Substitutions in a nanobody against a Vibrio thalassae diguanylate cyclase

The surface this nanobody covers is a stretch of helix and the neighbouring strands of a diguanylate cyclase from Vibrio thalassae. Every structure and binding effect described here is computed, and none is measured.

Target sequence: MIIIDIDDFKNINDTYGHIQGDKVIKVVANTLRSLLNNDYVLARIGGEEFALAYVYQGFEYSYQLSQNICRSVREAKVNDACTSPVTVSVGCAIYEAATEFETLYEADKLMYAAKKQGKNRAVVELLSSREKRMSVID

Starting nanobody sequence: EVQLVESGGGLVQAGGSLRLSCAASGSTFSLSLMRWYRQAPGKQRELVASIGGGGSSYYVDSVKGRFTISRDNAENTLYLQMNSLKPEDTAVYYCWDLTVRGTIEAYWGQGTQVTVSS

Predicted structure:
């Protein structure tokens, strides 16, 4: 389970207006869809937040997906009016036999940890062992 | 369909206490992640606290030790106990629920006003 939040989204709205903020949301949503195969659920869960459920394919897959989310959003071109890169903070919680019930809460907690640790990054945890890895994108 | 209705807001003096409730109605599945948010006049909506279905909770620093999030799964009700209230806590408080029913769905309440006078 992955939770994604757009970094500094209020600042984007304040600087470029709400029409531009809406375009940023659409670009982020399209970027997320482009990274995924047919076996996923992606939902907008707040004004600037997304939740992603996908088929577990190993810890390394989840880590690389989380890292690619951060990278692909930062590299996405919104339009000529938005000159600053858009970034996201990502929490990824993995439990091979877990219900979505606890995995959502743990992914939320990891996403807020990513924000506290400097934004524009993912925190990924295998909940069965509590093994945690942080992905920082230059 | 889920509907969320907040209650328990009102006017209270600084140092006082309030208990907010959020009643969930309609069809409910996994109540896996619930949150309280607040929005002060002229400010953006901000997280206050989160709670998982197992009862684990997380708080923003400005409310730690003063607020307690809890849930009653038998009654489909989310609570926020607010103690040692400050004028800075004045806001509209919103309940938020994230559920999974073969897809991921988020629901917002209408909000309840909390006003803390000095």
């Amino acid at each position: 389970m992955i939770i994604i939040d757009i970094d500094d989204f209020k600042n984007i709205n304040d600087t470029y207006g709400h029409i531009q903020g809406d375009k940023v949301i659409k670009v982020v949503a399209n970027t997320l869809r482009s990274l995924l195969n047919n076996d996923y659920v992606l939902a907008r869960i707040g004004g600037e937040e997304f939740a992603l459920a996908y088929v577990y394919q190993g810890f390394e897959y989840s880590y690389q997906l989380s890292q690619n989310i951060c990278r692909s959003v930062r590299e996405a071109k919104v339009n000529d009016a938005c000159t600053s890169p858009v970034t996201v903070s990502v929490g990824c919680a993995i439990y091979e036999a877990a219900t979505e019930f606890e995995t959502l809460y743990e992914a939320d907690k990891l996403m807020y940890a990513a924000k506290k640790q400097g934004k524009n990054r993912a925190v990924v945890e295998l909940l069965s062992s509590r093994e945690k890895r942080m992905s920082v994108i230059d | 369909e889920v509907q969320l209705v907040e209650s328990g807001g009102g006017l209270v003096q600084a140092g006082g206490s309030l208990r907010l409730s959020c009643a969930a109605s309609g069809s409910t599945f996994s109540l896996s992640l619930m949150r309280w948010y607040r929005q002060a006049p002229g400010k953006q909506r901000e997280l206050v606290a989160s709670i998982g279905g197992g009862g684990s909770s997380y708080y923003v620093d400005s409310v730690k030790g003063r607020f307690t999030i809890s849930r009653d799964n038998a009654e489909n009700t989310l609570y926020l106990q607010m103690n040692s209230l400050k004028p800075e806590d004045t806001a509209v408080y919103y309940c938020w629920d994230l559920t999974v029913r073969g897809t991921i769905e988020a629901y917002w309440g209408q909000g309840t006003q909390v006003t803390v006078s000095s």

Residues are numbered sequentially along each chain, without an antibody numbering scheme. The target's helix presents Glu102, Leu104, Tyr105, Asp108 and Tyr112, mainly to the binder's CDR1 and CDR2 loops. Its strands present Val41, Ala43, Ile45 and Ala51 to CDR3, along with the acidic Glu49 to CDR1. Each mutant is made from the best design so far, called the reference, and compared with it. Substitutions are always in the binder.

Problem. What does Y58F, in CDR2, do to the binder's predicted affinity for the target?

Solution. It raises it, and this mutant becomes the reference. Tyr58 rests against the target's Tyr112, whereas Phe58 also lies along Tyr105, Asp108 and Lys109. Dropping the hydroxyl may let the ring settle more closely on the helix. Nearby, the binder's Val60 gains contact with Tyr112 and its Asp61 forms a salt bridge with the target's Lys116, though its Ile104 leaves the target's Met1.

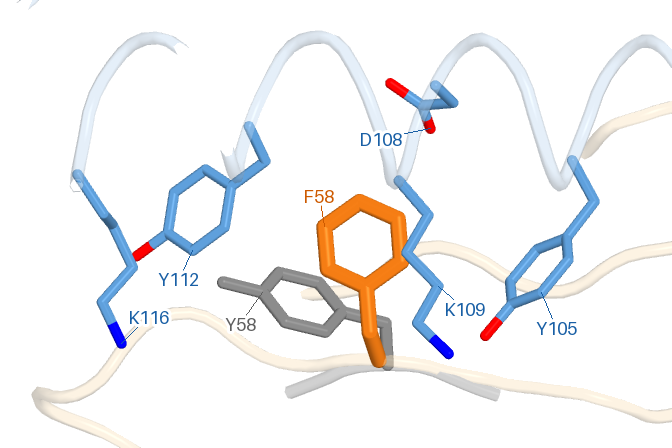
Y58F beside the target's Tyr105, Asp108, Lys109 and Tyr112, with the old side chain gray, the new one orange and target residues blue. The close-ups each come from a single predicted structure, whose polar contacts are dashed; the text counts only contacts that most of the models share.

Problem. Imagine a binder that differs from the reference only by V100I, in CDR3. How would its predicted affinity compare?

Solution. It is comparable, so the reference stays. Valine and isoleucine both touch the target's Leu104, and the extra carbon finds no new partner.

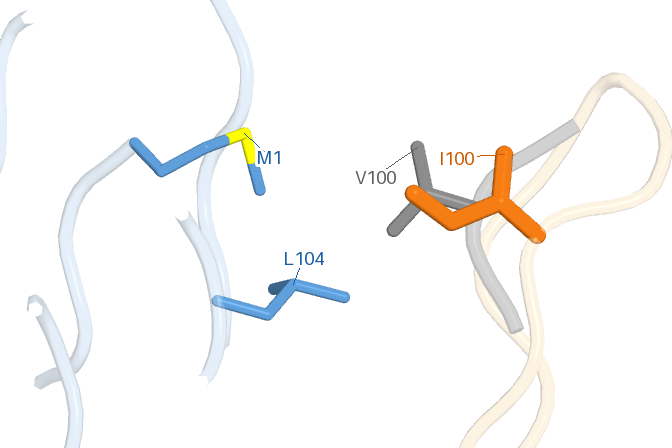
V100I with the target's Met1 and Leu104.

Problem. Do L31Y and L33H, together in CDR1, make this a weaker binder?

Solution. Yes, it is predicted to be weaker, and the pair is dropped. In the reference, Leu31 touches the target's Phe101, and Leu33 lies against its Leu104, Tyr105 and Asp108. The mutant cannot be placed reliably on the target. More polar rings may suit these leucine sites poorly, but we cannot tell which substitution is responsible.

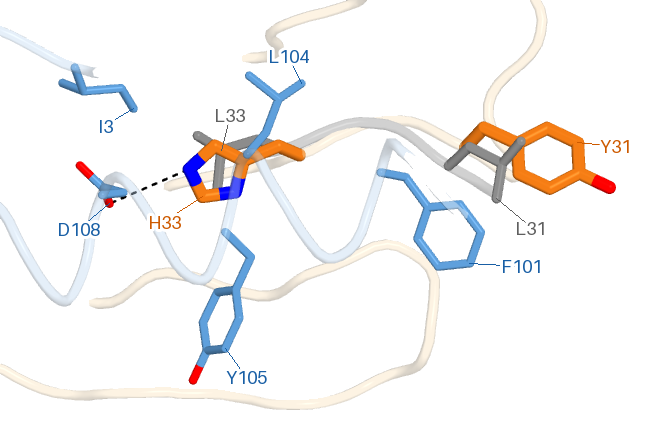
L31Y and L33H with the target's Phe101, Leu104, Tyr105 and Asp108.

Problem. What does S56H, in CDR2, do to predicted affinity?

Solution. Nothing meaningful, and Ser56 remains. Histidine leans on the target's Tyr105 just as serine does. There seems to be room for a larger side chain, but size alone earns nothing.

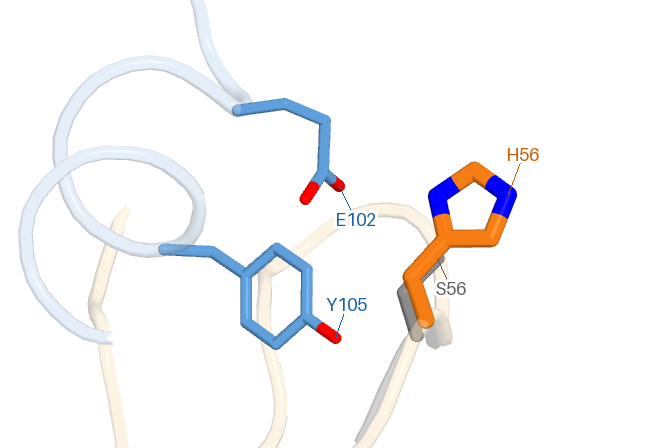
S56H with the target's Glu102 and Tyr105.

Problem. Suppose the only difference is R35A, in CDR1. How does the mutant compare?

Solution. Its predicted affinity is far lower, so Arg35 is kept. The arginine forms salt bridges with the target's Glu49 and Asp108, linking strand and helix. Alanine has neither the reach nor the charge for this, and no dependable binding arrangement emerges. Those acids probably need a positive partner when the binder covers them.

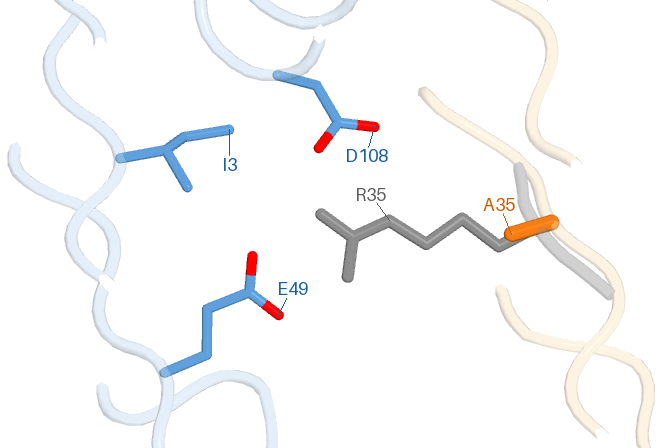
R35A laid onto the earlier design's pose, with the target's Glu49 and Asp108.

Problem. Would S56I with F58M, both in CDR2, weaken binding?

Solution. Yes, greatly, by prediction, and neither is kept. The reference has Ser56 on the target's Tyr105 and Phe58 spread along the helix as far as Tyr112, while the mutant's position is uncertain. Flexible methionine may be a poor stand-in for a flat ring, or branched isoleucine may crowd the loop. The pair does not separate these possibilities.

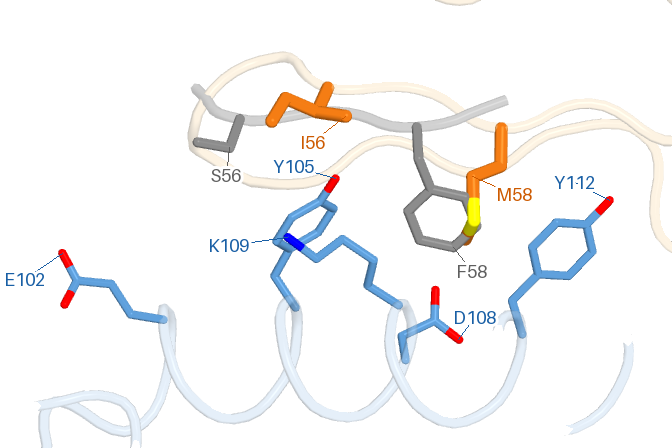
S56I and F58M with the target's Tyr105, Asp108, Lys109 and Tyr112.

Problem. What is the predicted effect of I104V, in CDR3?

Solution. It lowers affinity, and the reference stands. The binder's Ile104 reaches the target's Val41, Ala43, Ala51 and Leu52. Valine, a carbon shorter, retains only Val41 and Ala43, which suggests that it underfills this hydrophobic patch on the strands.

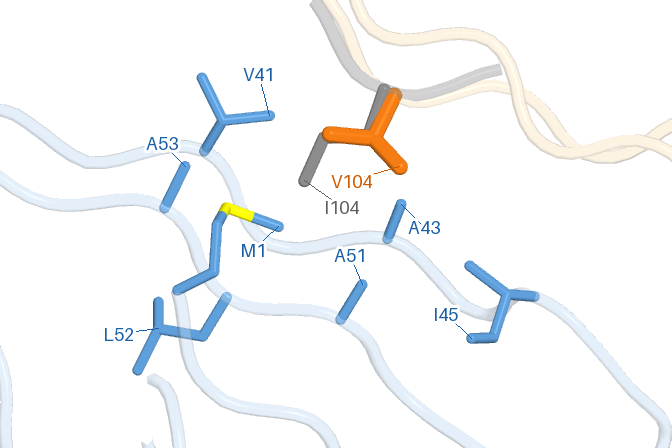
I104V with the target's Val41, Ala43, Ala51 and Leu52.

Problem. Picture the reference with G54K and S56R in CDR2. How does its affinity compare?

Solution. It is predicted to be higher, and both substitutions enter the reference. Lys54 keeps the glycine's backbone hydrogen bond to the target's Glu102 and adds side-chain packing there. Arg56 still rests on Tyr105 and forms a salt bridge with Glu106, although it comes near the like charge of Lys109. The binder's Gln44 also gains a hydrogen bond to the backbone of the target's Lys10. Long basic side chains plausibly suit this acidic part of the helix, but the credit belongs to the pair.

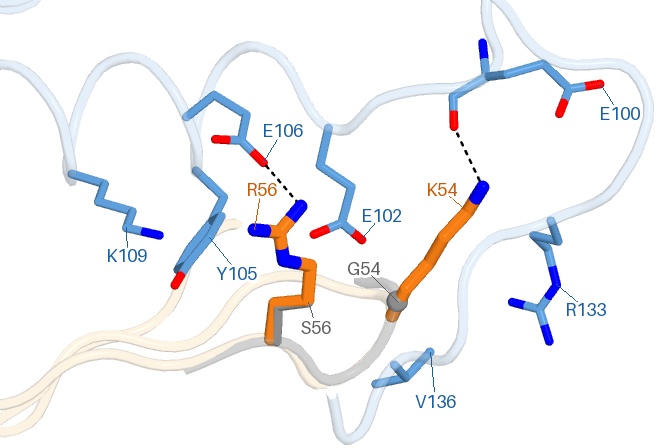
G54K and S56R with the target's Glu102, Tyr105, Glu106 and Lys109.

Problem. Is the binder any weaker with K54L in CDR2 and R101G in CDR3?

Solution. Yes, much weaker in the prediction, so both are discarded. Leu54 still touches the target's Glu102, but the backbone hydrogen bond and the positive charge are gone. The binder's Gln44 loses its bond to the target's Lys10, while an unfavorable approach of the binder's Lys64 to the target's Lys116 also disappears. Neither Arg101 nor Gly101 holds a steady contact, yet glycine could loosen CDR3, so position 54 cannot take all the blame.

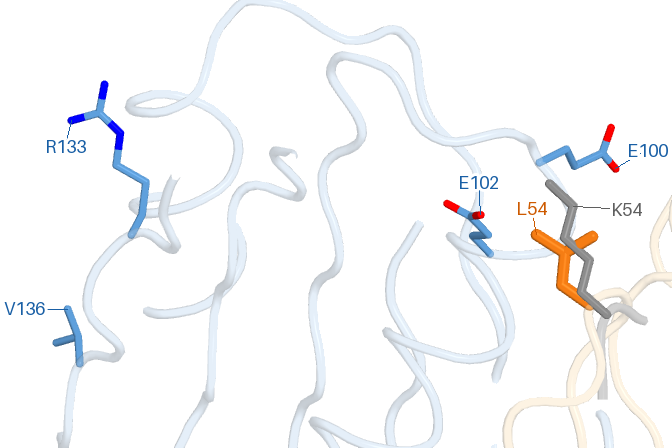
K54L with the target's Glu100, Glu102, Arg133 and Val136.

Problem. What does G52Y, in CDR2, do to the expected affinity?

Solution. It lowers it sharply, and Gly52 stays. The glycine only grazes the target's Glu102 and Tyr105, and with tyrosine there is no trustworthy model of the complex. A light contact need not mean spare room: the ring may collide with the helix or distort the loop.

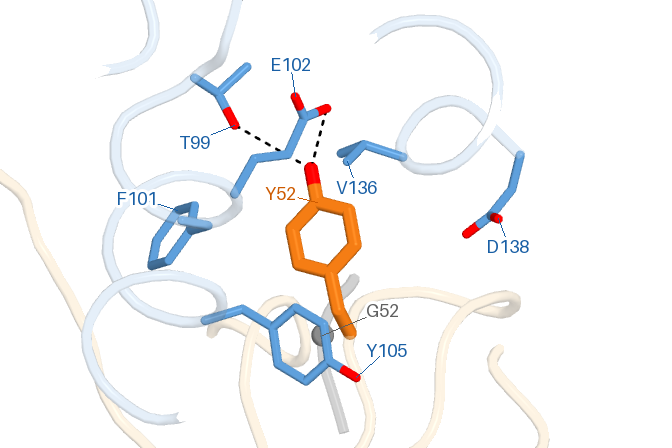
G52Y with the target's Phe101, Glu102 and Tyr105.

Problem. Consider a mutant with only R35F, in CDR1. Where does its predicted affinity fall?

Solution. It falls far below that of the reference, which is retained. Phenylalanine offers bulk but cannot make the salt bridges to the target's Glu49 and Asp108, and the binder again finds no convincing placement. Since small and large nonpolar replacements both fare badly, the charge is probably what matters.

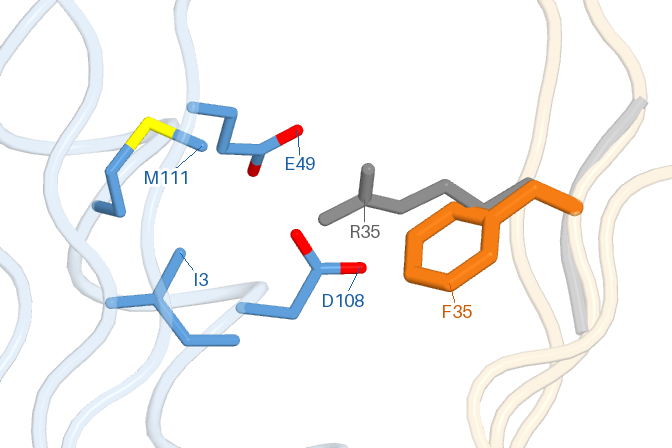
R35F laid onto the earlier design's pose, with the target's Glu49, Asp108 and Met111.

Problem. Does S50V, in CDR2, make for a weaker binder?

Solution. Not weaker, just equivalent as modelled, and it is not adopted. Ser50 hydrogen bonds to the target's Asp108, whereas valine packs against Tyr105 instead. The binder's Gln44 also loses its bond to the target's Lys10. The new nonpolar contact may roughly repay the lost polar ones.

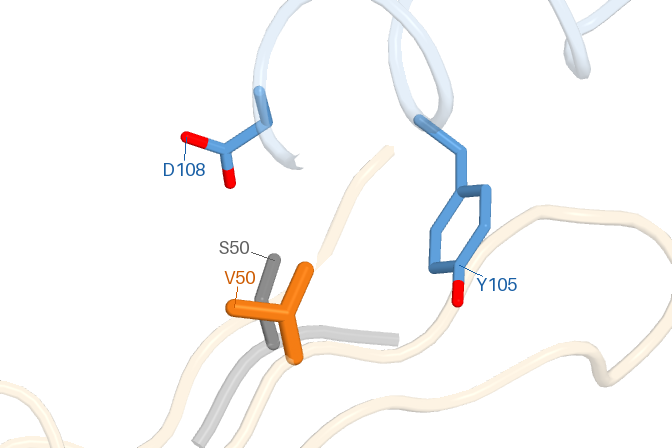
S50V with the target's Tyr105 and Asp108.

Problem. How does A106P, in CDR3, change predicted affinity?

Solution. It raises it, and Pro106 joins the reference. Both alanine and proline sit against the target's Ile45, and the binder's Val100 actually loses touch with the target's Leu104, so the contacts do not explain the gain. Proline restricts the backbone and may hold the loop in a useful shape.

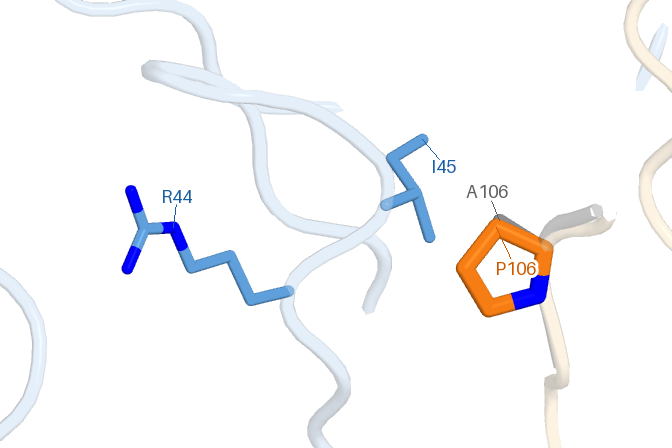
A106P with the target's Arg44 and Ile45.

Problem. Imagine changing only L31G, in CDR1. How would the mutant compare?

Solution. Its computed affinity is roughly unchanged, and the reference keeps Leu31. Glycine gives up the contact with the target's Phe101, which apparently contributes little. This turns suspicion toward L33H in the earlier CDR1 pair, although removing a side chain does not test whether tyrosine fits.

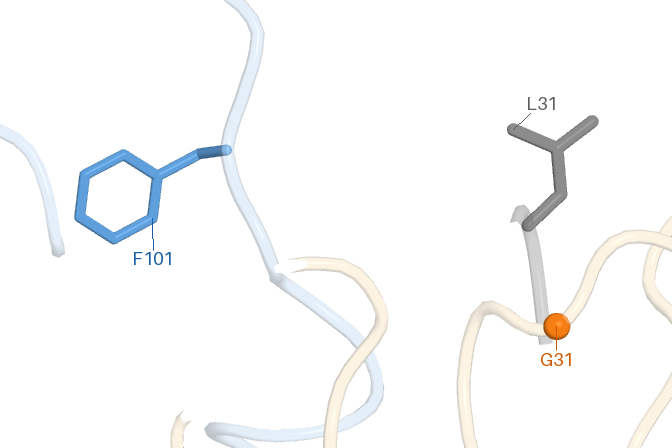
L31G with the target's Phe101.

Problem. Might S57N in CDR2, with L98K in CDR3, weaken the binder?

Solution. Yes, the predicted loss is large, and the pair is set aside. Ser57 makes a backbone hydrogen bond to the target's Tyr105, and Leu98 nestles against its Ile45 and Leu104. The mutant has no well-defined position on the target. Burying a lysine among hydrophobic residues is a likely cost, though the asparagine may contribute too.

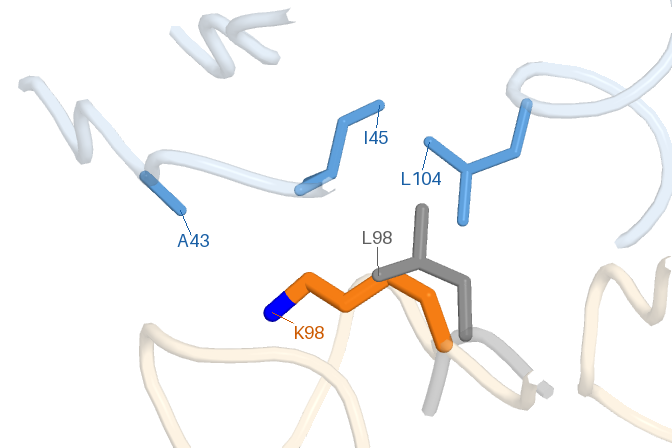
L98K with the target's Ala43, Ile45 and Leu104.

Problem. What does I104F, in CDR3, do to the modelled affinity?

Solution. It raises it, making this mutant the reference. Isoleucine here touches the target's Val41, Ala43 and Ala51. Phenylalanine keeps these and extends to its Met1, Leu52, Ala53 and Leu104. The binder's Lys54 also recovers its backbone hydrogen bond to the target's Glu102. The order of valine, isoleucine and phenylalanine suggests that this patch rewards fuller hydrophobic coverage.

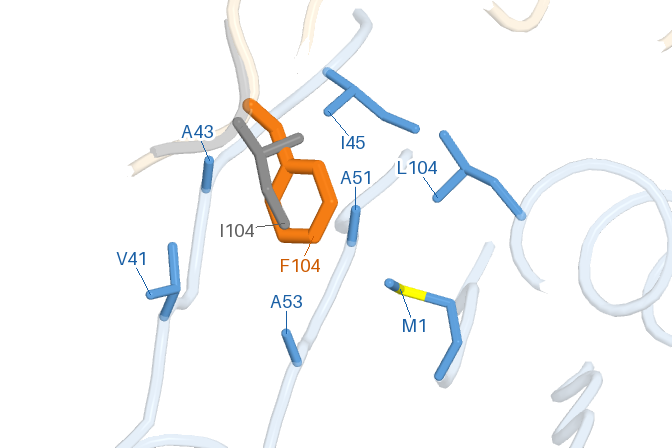
I104F with the target's Met1, Val41, Ala43, Ala51, Ala53 and Leu104.

Problem. Take a binder that differs only by L98F, also in CDR3. How does its affinity compare?

Solution. It is predicted to be far lower, so Leu98 stays. Phenylalanine keeps the contacts with the target's Ile45 and Leu104 and adds Ala51. The binder's Tyr37 gains a hydrogen bond to the target's Glu49, and its Val100 meets the target's Met1 and Leu104. These gains do not account for the result. Perhaps the ring strains a space that leucine already fills, especially with the binder's Phe104 on the same patch.

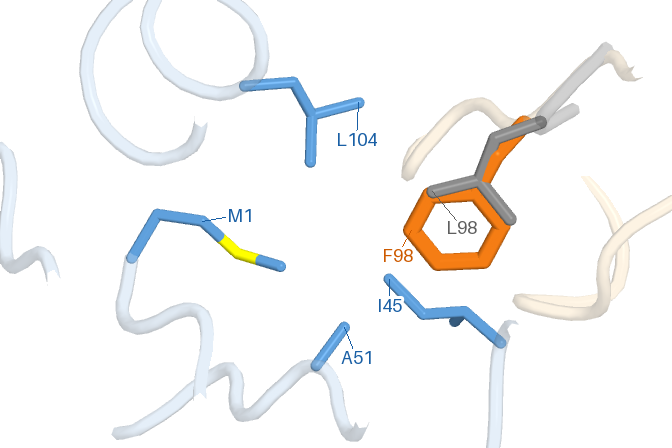
L98F with the target's Ile45, Ala51 and Leu104.

Problem. Do F58R in CDR2 and P106A in CDR3 leave the binder weaker?

Solution. Yes, far weaker by prediction, and neither is carried forward. Arg58 forms a salt bridge with the target's Asp108 and still touches Tyr112, but gives up the ring's packing on Tyr105 and Lys109. The binder's Val60 also leaves Tyr112. Ala106 still meets the target's Ile45, yet it undoes an earlier gain. Both substitutions may cost something, and the new salt bridge does not make up the difference.

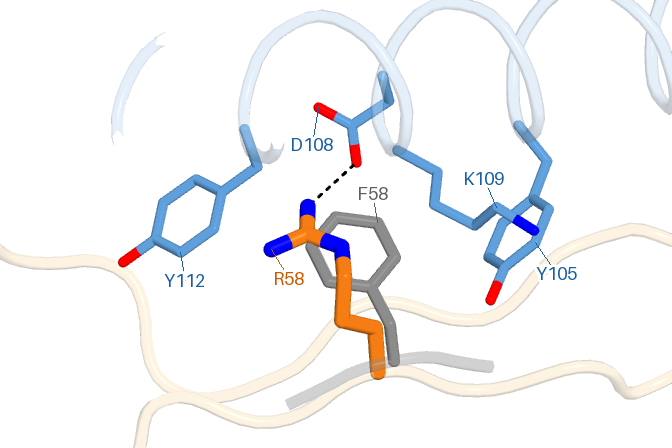
F58R with the target's Tyr105, Asp108, Lys109 and Tyr112.

The best design overall carries G54K, S56R, Y58F, I104F and A106P. It is predicted to bind far better than the starting nanobody, with moderate confidence in the modelled interface.

Final sequence: EVQLVESGGGLVQAGGSLRLSCAASGSTFSLSLMRWYRQAPGKQRELVASIGGKGRSFYVDSVKGRFTISRDNAENTLYLQMNSLKPEDTAVYYCWDLTVRGTFEPYWGQGTQVTVSS

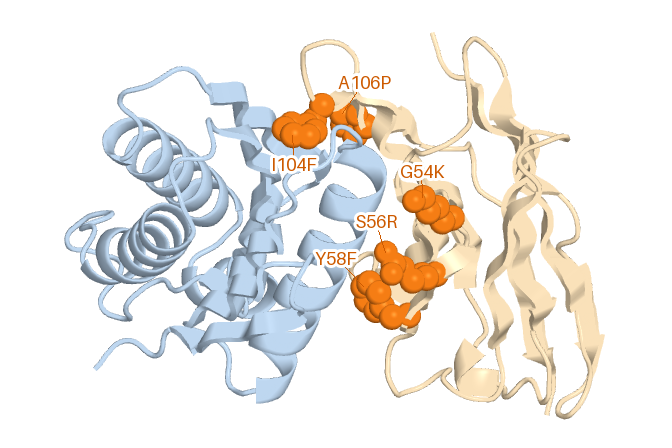
The whole final complex, with the target pale blue, the binder pale orange and the side chains that differ from the start as orange spheres.

What, then, does this target want from a binder? On the helix, the predictions favor Arg35 pairing with the target's Asp108 and the nearby Glu49, and Phe58 lying along the stretch from the target's Tyr105 to Tyr112. They favor Lys54 and Arg56, as a pair, beside the target's Glu102 and Glu106, and keeping glycine at binder position 52. On the strands, they favor a large hydrophobic ring at binder position 104, leucine at 98 and proline at 106. Leu33 is prudent to keep, although it is never changed alone. Binder positions 31, 50 and 100 tolerate the single substitutions tried, without benefit.

The predictions argue against removing the charge at binder position 35, adding bulk at 52 or 98, and shrinking 104. More tentatively, because these come from paired substitutions, they argue against lysine at 98 and against giving up the ring at 58.